Nanobody side chains at the C-terminal end of a DUF3139 protein

A tryptophan sits one residue from the C-terminus of the target, a DUF3139 domain-containing protein from Nitrospirota. It follows two glycines in a strand and precedes a terminal tyrosine, and the starting nanobody is modelled against this stretch. All the structures and binding effects described here are computed, and none has been measured.

Target sequence: MRAVDTMTHETPAALPPVPFLRRRSVRLALYGVLGAILLGMLTWRFLPYYQYTSLDEAIAKKRVVVGMSREQVLKSWGSPYKIDVTYTDSGTRRELWVFEDWIDSATVKHRYLYFEENALVGGWY

Starting nanobody: QVQLVESGGGLVQPGRSLRLSCAASGYTIEYFGMAWYRQAPGKQRELVASINPFGDTDYADSVKGRFTISRDNGKNTVYLQMNSLKPEDTAVYYCNVEFGDYWGQGTQVTVSS

Here is the predicted structure of the unmutated complex.
């Protein structure tokens, strides 16, 4: 007929909690450091990707820019008519790429691209 | 980013000379073809002179023998020496890097009495 009080286990005494301001300051400092490291690693990780995306935009517009590899120029302008290969005294490979533009059946214009060690370094008509 | 800055334009009397300069930044022009174009009011832009890395030059017929294009790779600069100027040479002169589609703001050349 009579309700019995509920007995609860007393949890063993824990260490006193850290003051709210100190605990919050430590957590905010840790999150700040971790956030900065994470942001730094993400920006470092995407630096080459950002540069690569800029070159992809040039390729999509059928343009060439200094520093493109041979493969990137192939994607942008296609295959050249002729490639002349030379070497410096130190053994550095140089390539002159010649492109033909047919104006009509009797008239050909040329575009020249100059590569050093797989990088576009110049061009002219 | 590539910038081309033209200079040396102005107002001169017929028969006088001007030297235009085009200073490039953000690009080493040593291995590029460079050109000067001009545009008179109400006319299309026309090629005036070009120079390739080997020093081969080409000129519009209207300026042959009067204009000389040159380059100084040490200064990353291209020049247009304009002698015996005529009123029909009056235009805005532009520097251009071949294949780059880079243009400066231009420099005004006015030849008038």

Residues are numbered sequentially along each chain, not by an antibody scheme. At the start, the binder's Tyr31 and Gly33 in CDR1 make backbone hydrogen bonds with target Gly123, CDR2 gathers around target Trp124, and CDR3 reaches target Tyr125. Each design is made from the baseline, meaning the best design so far, and is compared with it.

The first design changes binder Glu98 to Tyr. This CDR3 glutamate lies against target Tyr125 and hydrogen bonds to its backbone. The predicted effect is negative. No reliable pose emerges, so the reason is a guess: a rigid ring may fit poorly where a flexible polar side chain could reach the backbone.

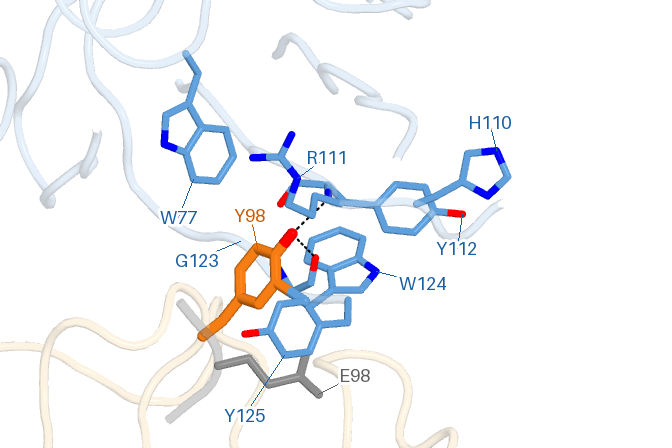
Glu98 to Tyr near target Trp124 and Tyr125, with the old side chain in gray, the new one in orange and target residues in blue. Each close-up shows one of several predicted models, with close polar atoms joined by dashes; the discussion ignores those that don't recur across predictions.

Next come two replacements in the binder, Glu30 to Arg and Phe99 to Ser. Glu30 in CDR1 has no consistent partner, while Phe99 in CDR3 rests against target Trp77, Arg111, Gly123, Trp124 and Tyr125. Together they have a strongly negative predicted effect, and the binder cannot be placed with confidence. Losing the large ring is a plausible cause, though the pair does not isolate it.

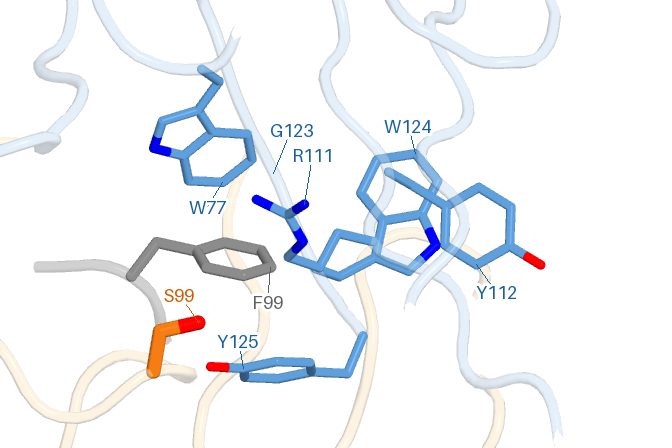
Phe99 to Ser, overlaid on the baseline pose beside target Trp77, Arg111 and Tyr125.

Another design combines binder Pro53 to Trp with Phe99 to Gln. The CDR2 proline touches target Trp124, as does the phenylalanine. The predicted effect is strongly negative, with no dependable structure to inspect. Glutamine may be too polar to stand in for a phenyl ring, and tryptophan may crowd the proline's place.

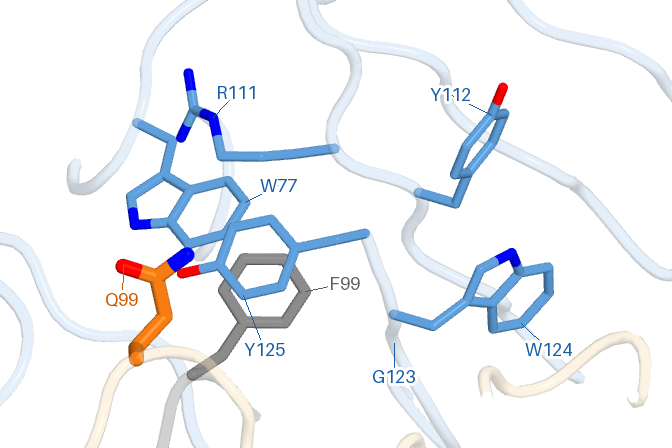
Phe99 to Gln, overlaid on the baseline pose near target Trp77, Trp124 and Tyr125.

Binder Glu98 to Ile and Phe99 to Gly alter neighbouring residues that both lean on target Tyr125. Here too the predicted effect is strongly negative and the pose uncertain. Isoleucine cannot make the glutamate's side-chain hydrogen bond, and glycine offers nothing to fill the ring's space, so either could contribute.

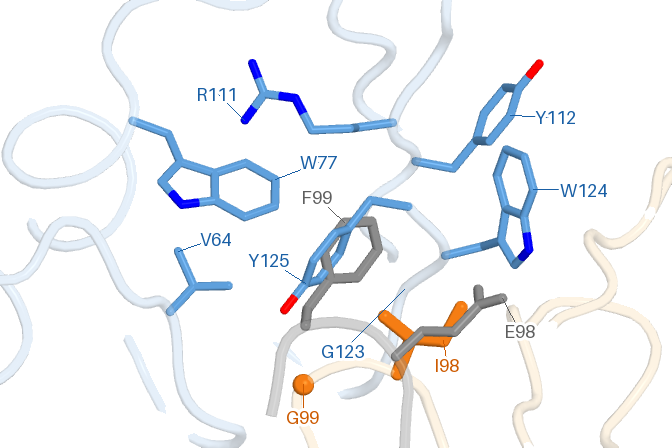
Glu98 to Ile and Phe99 to Gly, with target Val64, Trp77, Trp124 and Tyr125.

Binder Phe99 to Gly is then made alone, removing the ring that meets target Trp77, Arg111 and the end of the chain. Its predicted effect is strongly negative, and no clear binding mode remains. This one replacement is enough to do the damage, probably through lost hydrophobic packing and perhaps through a floppier CDR3.

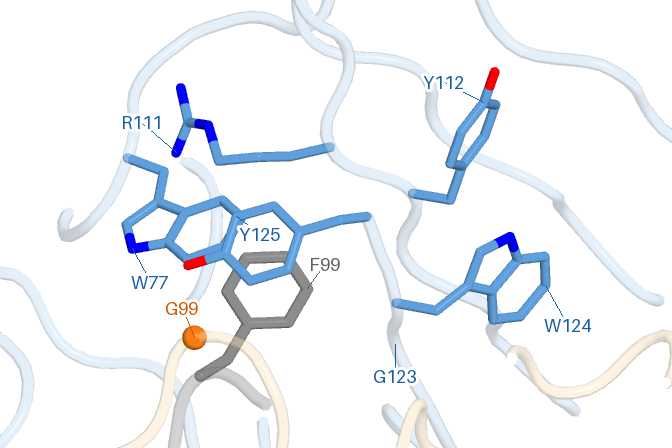
Phe99 to Gly, overlaid on the baseline pose among target Trp77, Arg111 and Gly123.

The following design pairs binder Glu98 to Tyr with Phe99 to Gly, again at the positions beside target Tyr125. The result is a large negative predicted effect without a trustworthy pose. An aromatic ring at 98 apparently cannot substitute for the one at 99.

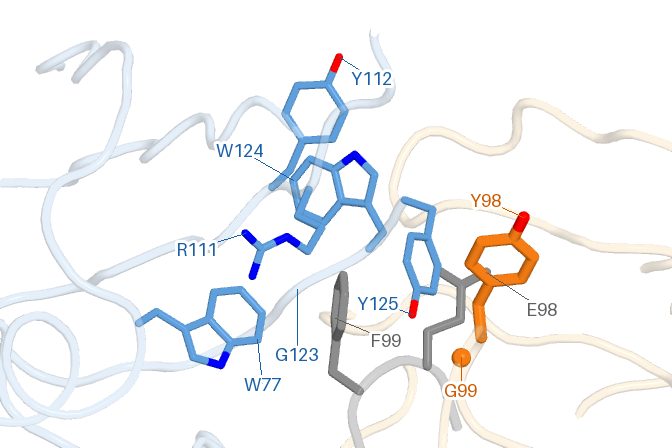
Glu98 to Tyr and Phe99 to Gly, overlaid on the baseline pose near target Trp124 and Tyr125.

In the binder's CDR1, Tyr27 to Leu replaces a residue that makes no lasting contact with the target. The predicted effect is positive, and this becomes the baseline. Leucine has no lasting contact either, but the interface shifts. Binder Tyr31 now touches and hydrogen bonds to target Glu116, and binder Phe54 reaches target Leu96. The hydrogen bonds from binder Gly33 to target Gly123 and from binder Glu98 to target Tyr125 disappear, as does a salt bridge between binder Asp101 and target Arg63. These mixed changes do not clearly explain the gain, although leucine may alter how CDR1 sits.

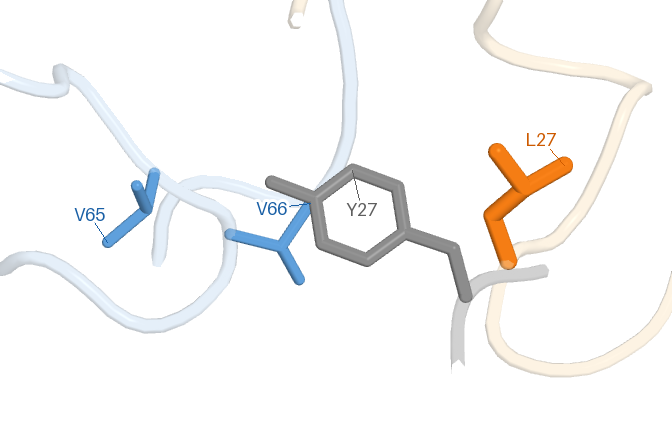
Tyr27 to Leu, shown with target Val65 and Val66.

With Leu27 carried forward, the next replacement is binder Phe32 to Gln. This CDR1 ring lies on target Val121 and Gly122. The predicted effect is strongly negative. Glutamine hydrogen bonds to the backbone of target Val121, binder Tyr31 gains a bond to target Arg94, and binder Gly33 recovers its bond with target Gly123. The added hydrogen bonds seem unable to repay the loss of a flat, nonpolar cover over the strand.

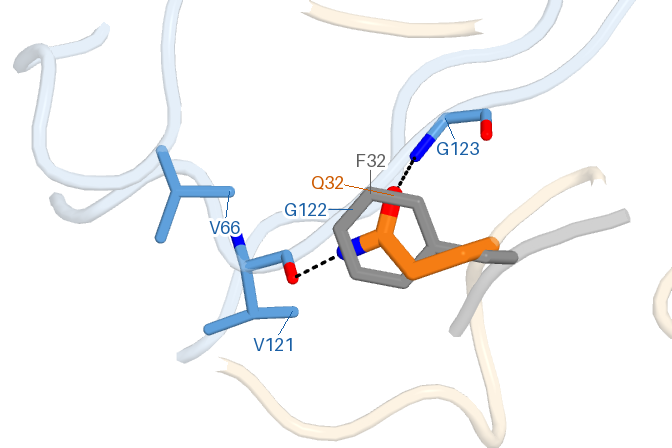
Phe32 to Gln beside target Val66, Val121 and Gly122.

Binder Asp56 to Ser comes with Phe99 to Gly. Asp56 in CDR2 has no regular partner, and in this baseline Phe99 contacts target Val64, Leu113, Gly122, Gly123 and Tyr125. A strongly negative predicted effect follows, and the pose is unresolved. That matches the earlier glycine replacement and says little about position 56.

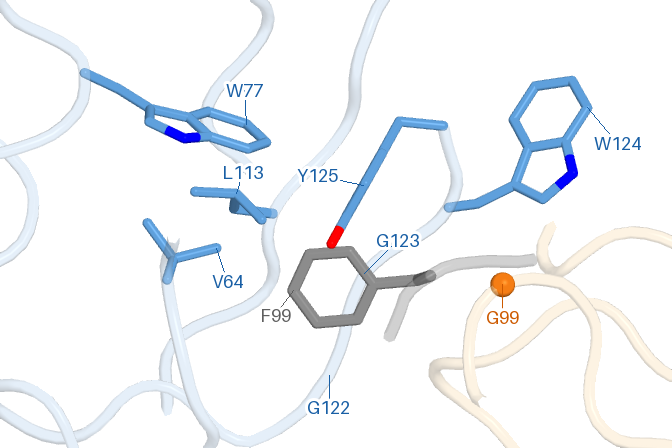
Phe99 to Gly among target Val64, Leu113 and Tyr125.

The next design makes binder Asn52 to Asp and Glu98 to Arg. The CDR2 asparagine sits against target Trp124, and the glutamate against target Tyr125. This time the predicted effect is positive, so both join Leu27 in the baseline. Asp52 keeps the tryptophan contact, while Arg98 also lies against that ring and forms a backbone-to-backbone hydrogen bond with target Tyr125. Binder Phe99 additionally reaches target Val65, Val66 and Leu120. Arginine's long chain and flat charged tip suit an aromatic neighbour and may help seat CDR3, but neither replacement can be credited separately.

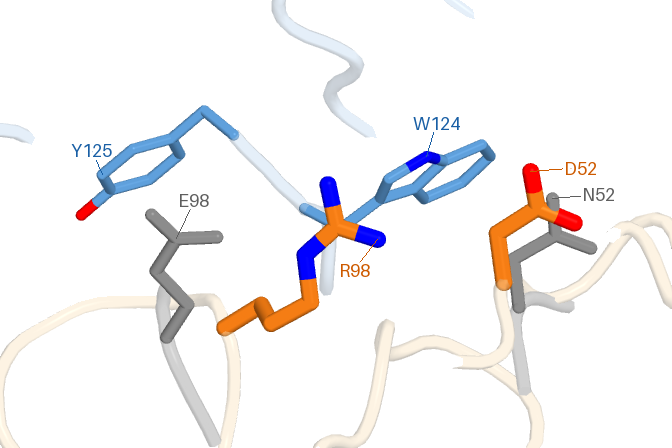
Asn52 to Asp and Glu98 to Arg, with target Trp124 and Tyr125.

Binder Pro53 to Asp is combined with Gly100 to Ser. The proline now touches target Tyr114 and Trp124, and the backbone of the CDR3 glycine hydrogen bonds to target Tyr125. The predicted effect is strongly negative, leaving no convincing pose. A carboxylate may be poorly suited to lie against those rings, or serine may disturb a backbone shape that glycine allows.

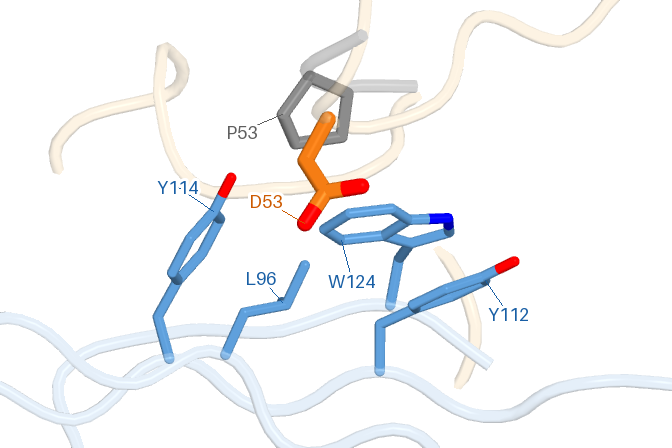
Pro53 to Asp, overlaid on the baseline pose near target Tyr114 and Trp124.

Two binder rings change in Tyr31 to Phe and Phe99 to His. Tyr31 rests on target Tyr114 and Val121 and hydrogen bonds to Glu116 and, through its backbone, Gly123. Phe99 occupies a largely nonpolar patch that includes target Val64, Val66, Leu113 and Leu120. The pair has a large negative predicted effect, and its placement is uncertain. Both replacements look conservative, yet one removes a bonding hydroxyl and the other brings in a smaller, more polar ring. Either might be responsible.

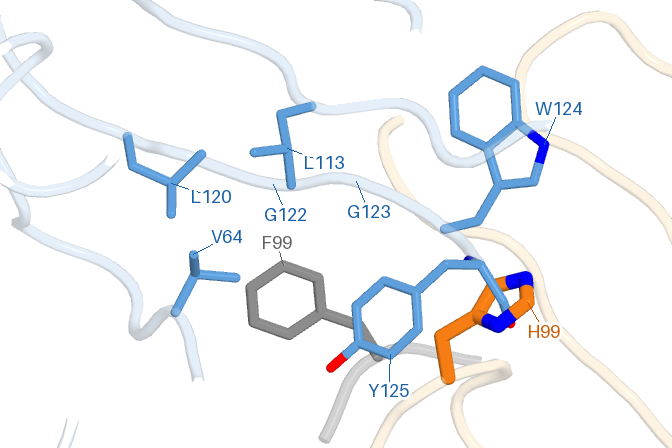
Phe99 to His, overlaid on the baseline pose among target Val64, Leu113 and Leu120.

Binder Gly33 to Asn adds a side chain where CDR1 only grazes target Gly123 and Trp124. The predicted effect is strongly negative. Asparagine does contact the tryptophan, and binder Tyr31 picks up target Arg94 and Gly122. However, binder Arg98 loses its backbone bond with target Tyr125, and Phe99 loses target Val65 and Leu120. The extra bulk probably wedges CDR3 out of position.

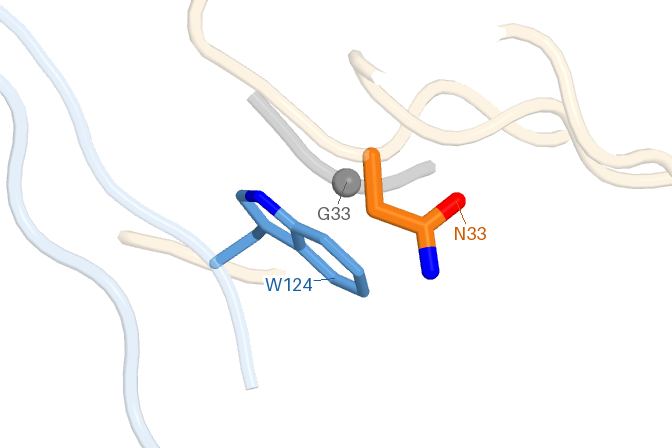
Gly33 to Asn next to target Trp124.

Binder Phe32 to Ile replaces the ring that now lies on target Val66 and Gly122. Its predicted effect is also strongly negative, with no well-defined complex. Hydrophobicity alone appears insufficient here, since a branched side chain may not lie over a glycine as a flat ring can.

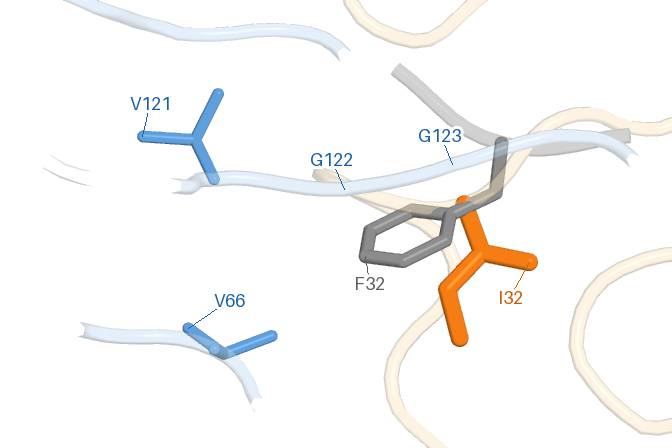
Phe32 to Ile beside target Val66, Val121 and Gly122.

Binder Phe32 to Asp and Pro53 to Arg put charges at two positions, the first touching target Val66 and Gly122, the second target Tyr114 and Trp124. The predicted effect is strongly negative, and no credible pose is found. Burying charges in place of nonpolar packing is likely to be costly, though each one's share is unknown.

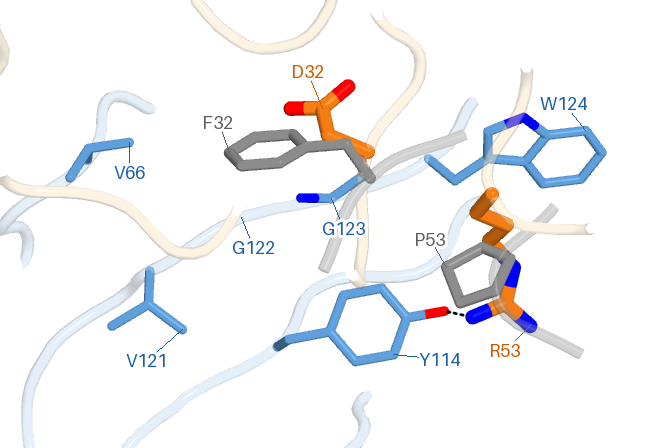
Phe32 to Asp and Pro53 to Arg, with target Val66, Tyr114, Gly122 and Trp124.

Next are binder Glu30 to Tyr and Phe54 to Leu. The glutamate still lacks a stable partner, and the CDR2 phenylalanine sits against target Leu96 and Trp124. The predicted effect is positive, and both enter the baseline. Tyr30 lies against target Arg94 and hydrogen bonds to it, and binder Tyr31 now does the same. Leu54 keeps the phenylalanine's partners, while binder Asp52 gains a hydrogen bond to target Trp124. The gain may come from engaging the arginine, from a neater fit around the tryptophan, or from both.

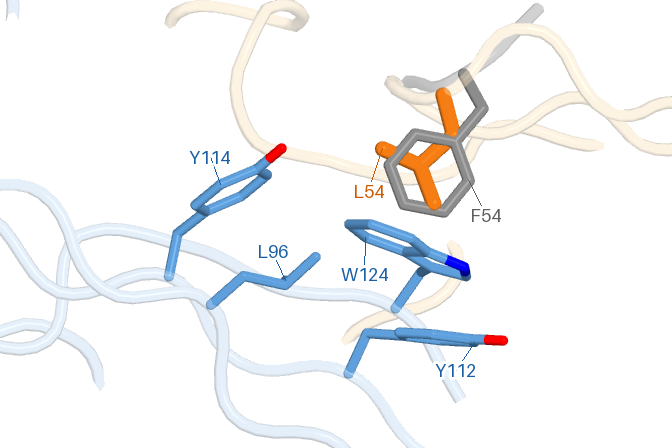
Phe54 to Leu near target Leu96, Tyr114 and Trp124.

Binder Leu54 to Asn and Gly100 to Ser change the residue on target Leu96 and Trp124 and the one whose backbone bonds to target Tyr125. Their predicted effect is strongly negative. Neither new residue holds a contact. Binder Phe99 gains a backbone bond to target Tyr125 but leaves Val66, binder Asp52 loses its bond to target Trp124, and binder Tyr31 no longer rests on target Arg94. Position 54 may need a nonpolar side chain, although the serine could also be at fault.

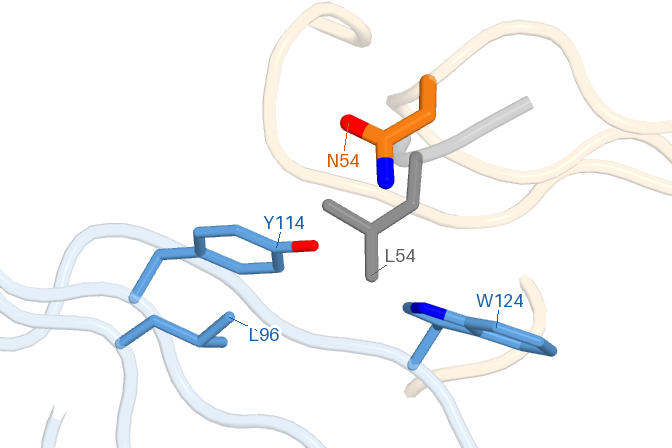
Leu54 to Asn near target Leu96, Tyr114 and Trp124.

Another design makes binder Phe32 to Tyr and Arg98 to Ser. Phe32 covers target Val66 and Gly122, while Arg98 lies on target Trp124 and pairs with the Tyr125 backbone. The predicted effect is negative. Tyr32 keeps target Gly122 and bonds to the Val121 backbone, but gives up Val66. Ser98 touches and hydrogen bonds to target Tyr125 but leaves Trp124. Binder Phe99 also loses target Val66, and Gly100 its bond to target Tyr125. Once more, new polar contacts seem not to make up for lost packing.

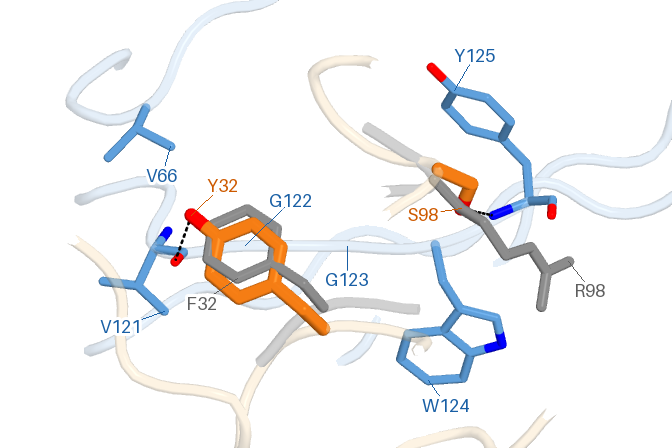
Phe32 to Tyr and Arg98 to Ser, with target Val66, Val121, Trp124 and Tyr125.

Binder Tyr30 to Arg is paired with Pro53 to Thr. The tyrosine engages target Arg94, and the proline meets target Tyr114 and Trp124. A large negative predicted effect results. Arg30 finds no steady partner, and Thr53 trades the proline's packing for a hydrogen bond to target Tyr114. Binder Tyr31 loses target Arg94 and its packing against Glu116, though binder Phe99 regains target Leu120. Repulsion between the arginines and loss of the proline's fit are both plausible causes.

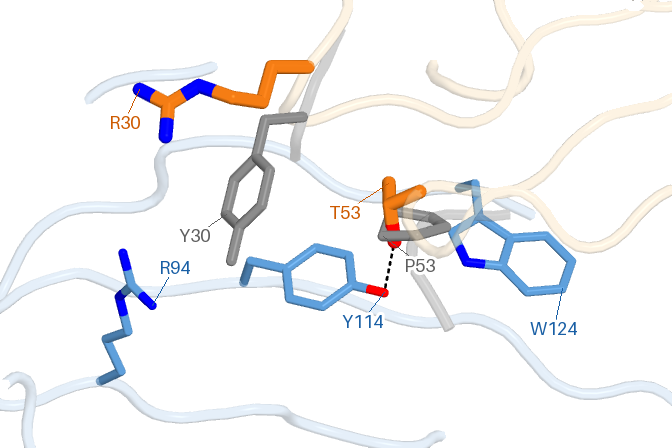
Tyr30 to Arg and Pro53 to Thr, with target Arg94, Tyr114 and Trp124.

The best design overall carries Tyr27 to Leu, Glu30 to Tyr, Asn52 to Asp, Phe54 to Leu and Glu98 to Arg. Relative to the starting nanobody, the predicted effect is strongly positive, and the interface is modelled with confidence.

Final nanobody: QVQLVESGGGLVQPGRSLRLSCAASGLTIYYFGMAWYRQAPGKQRELVASIDPLGDTDYADSVKGRFTISRDNGKNTVYLQMNSLKPEDTAVYYCNVRFGDYWGQGTQVTVSS

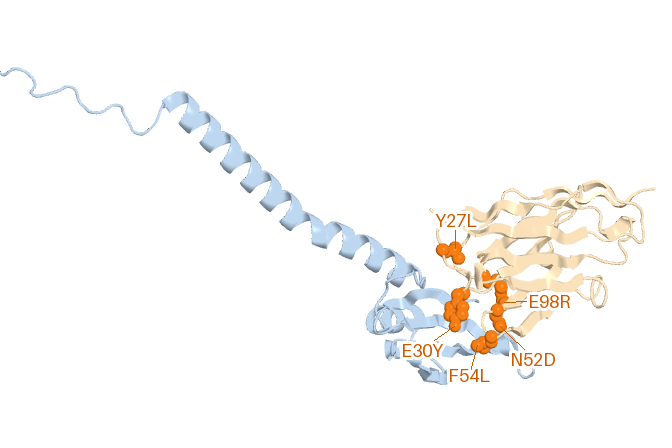
The whole final complex, with the target in pale blue, the binder in pale orange and the side chains that differ from the start as orange spheres.

For this target, the predictions favor a binder that covers the strand around Gly122 and Gly123 with nonpolar rings and surrounds Trp124. The clearest evidence is for binder Phe99 in the patch around target Val64 and Leu113, binder Phe32 over target Val66 and Gly122, and a glycine at binder position 33, whose backbone joins that of Tyr31 in bonding to target Gly123. Leucine is preferred to tyrosine at binder position 27, apparently for indirect reasons.

The other preferences rest mostly on paired replacements and are less certain. The predictions favor binder tyrosines at 30 and 31 facing target Arg94, with the second also bonding to target Glu116. Around target Trp124 they favor the binder's Asp52, nonpolar Pro53 and Leu54, and long Arg98, with Gly100 beside target Tyr125. They disfavor small or polar replacements at binder position 99, loss of the ring at 32, added bulk at 33, and trading nonpolar packing for extra hydrogen bonds.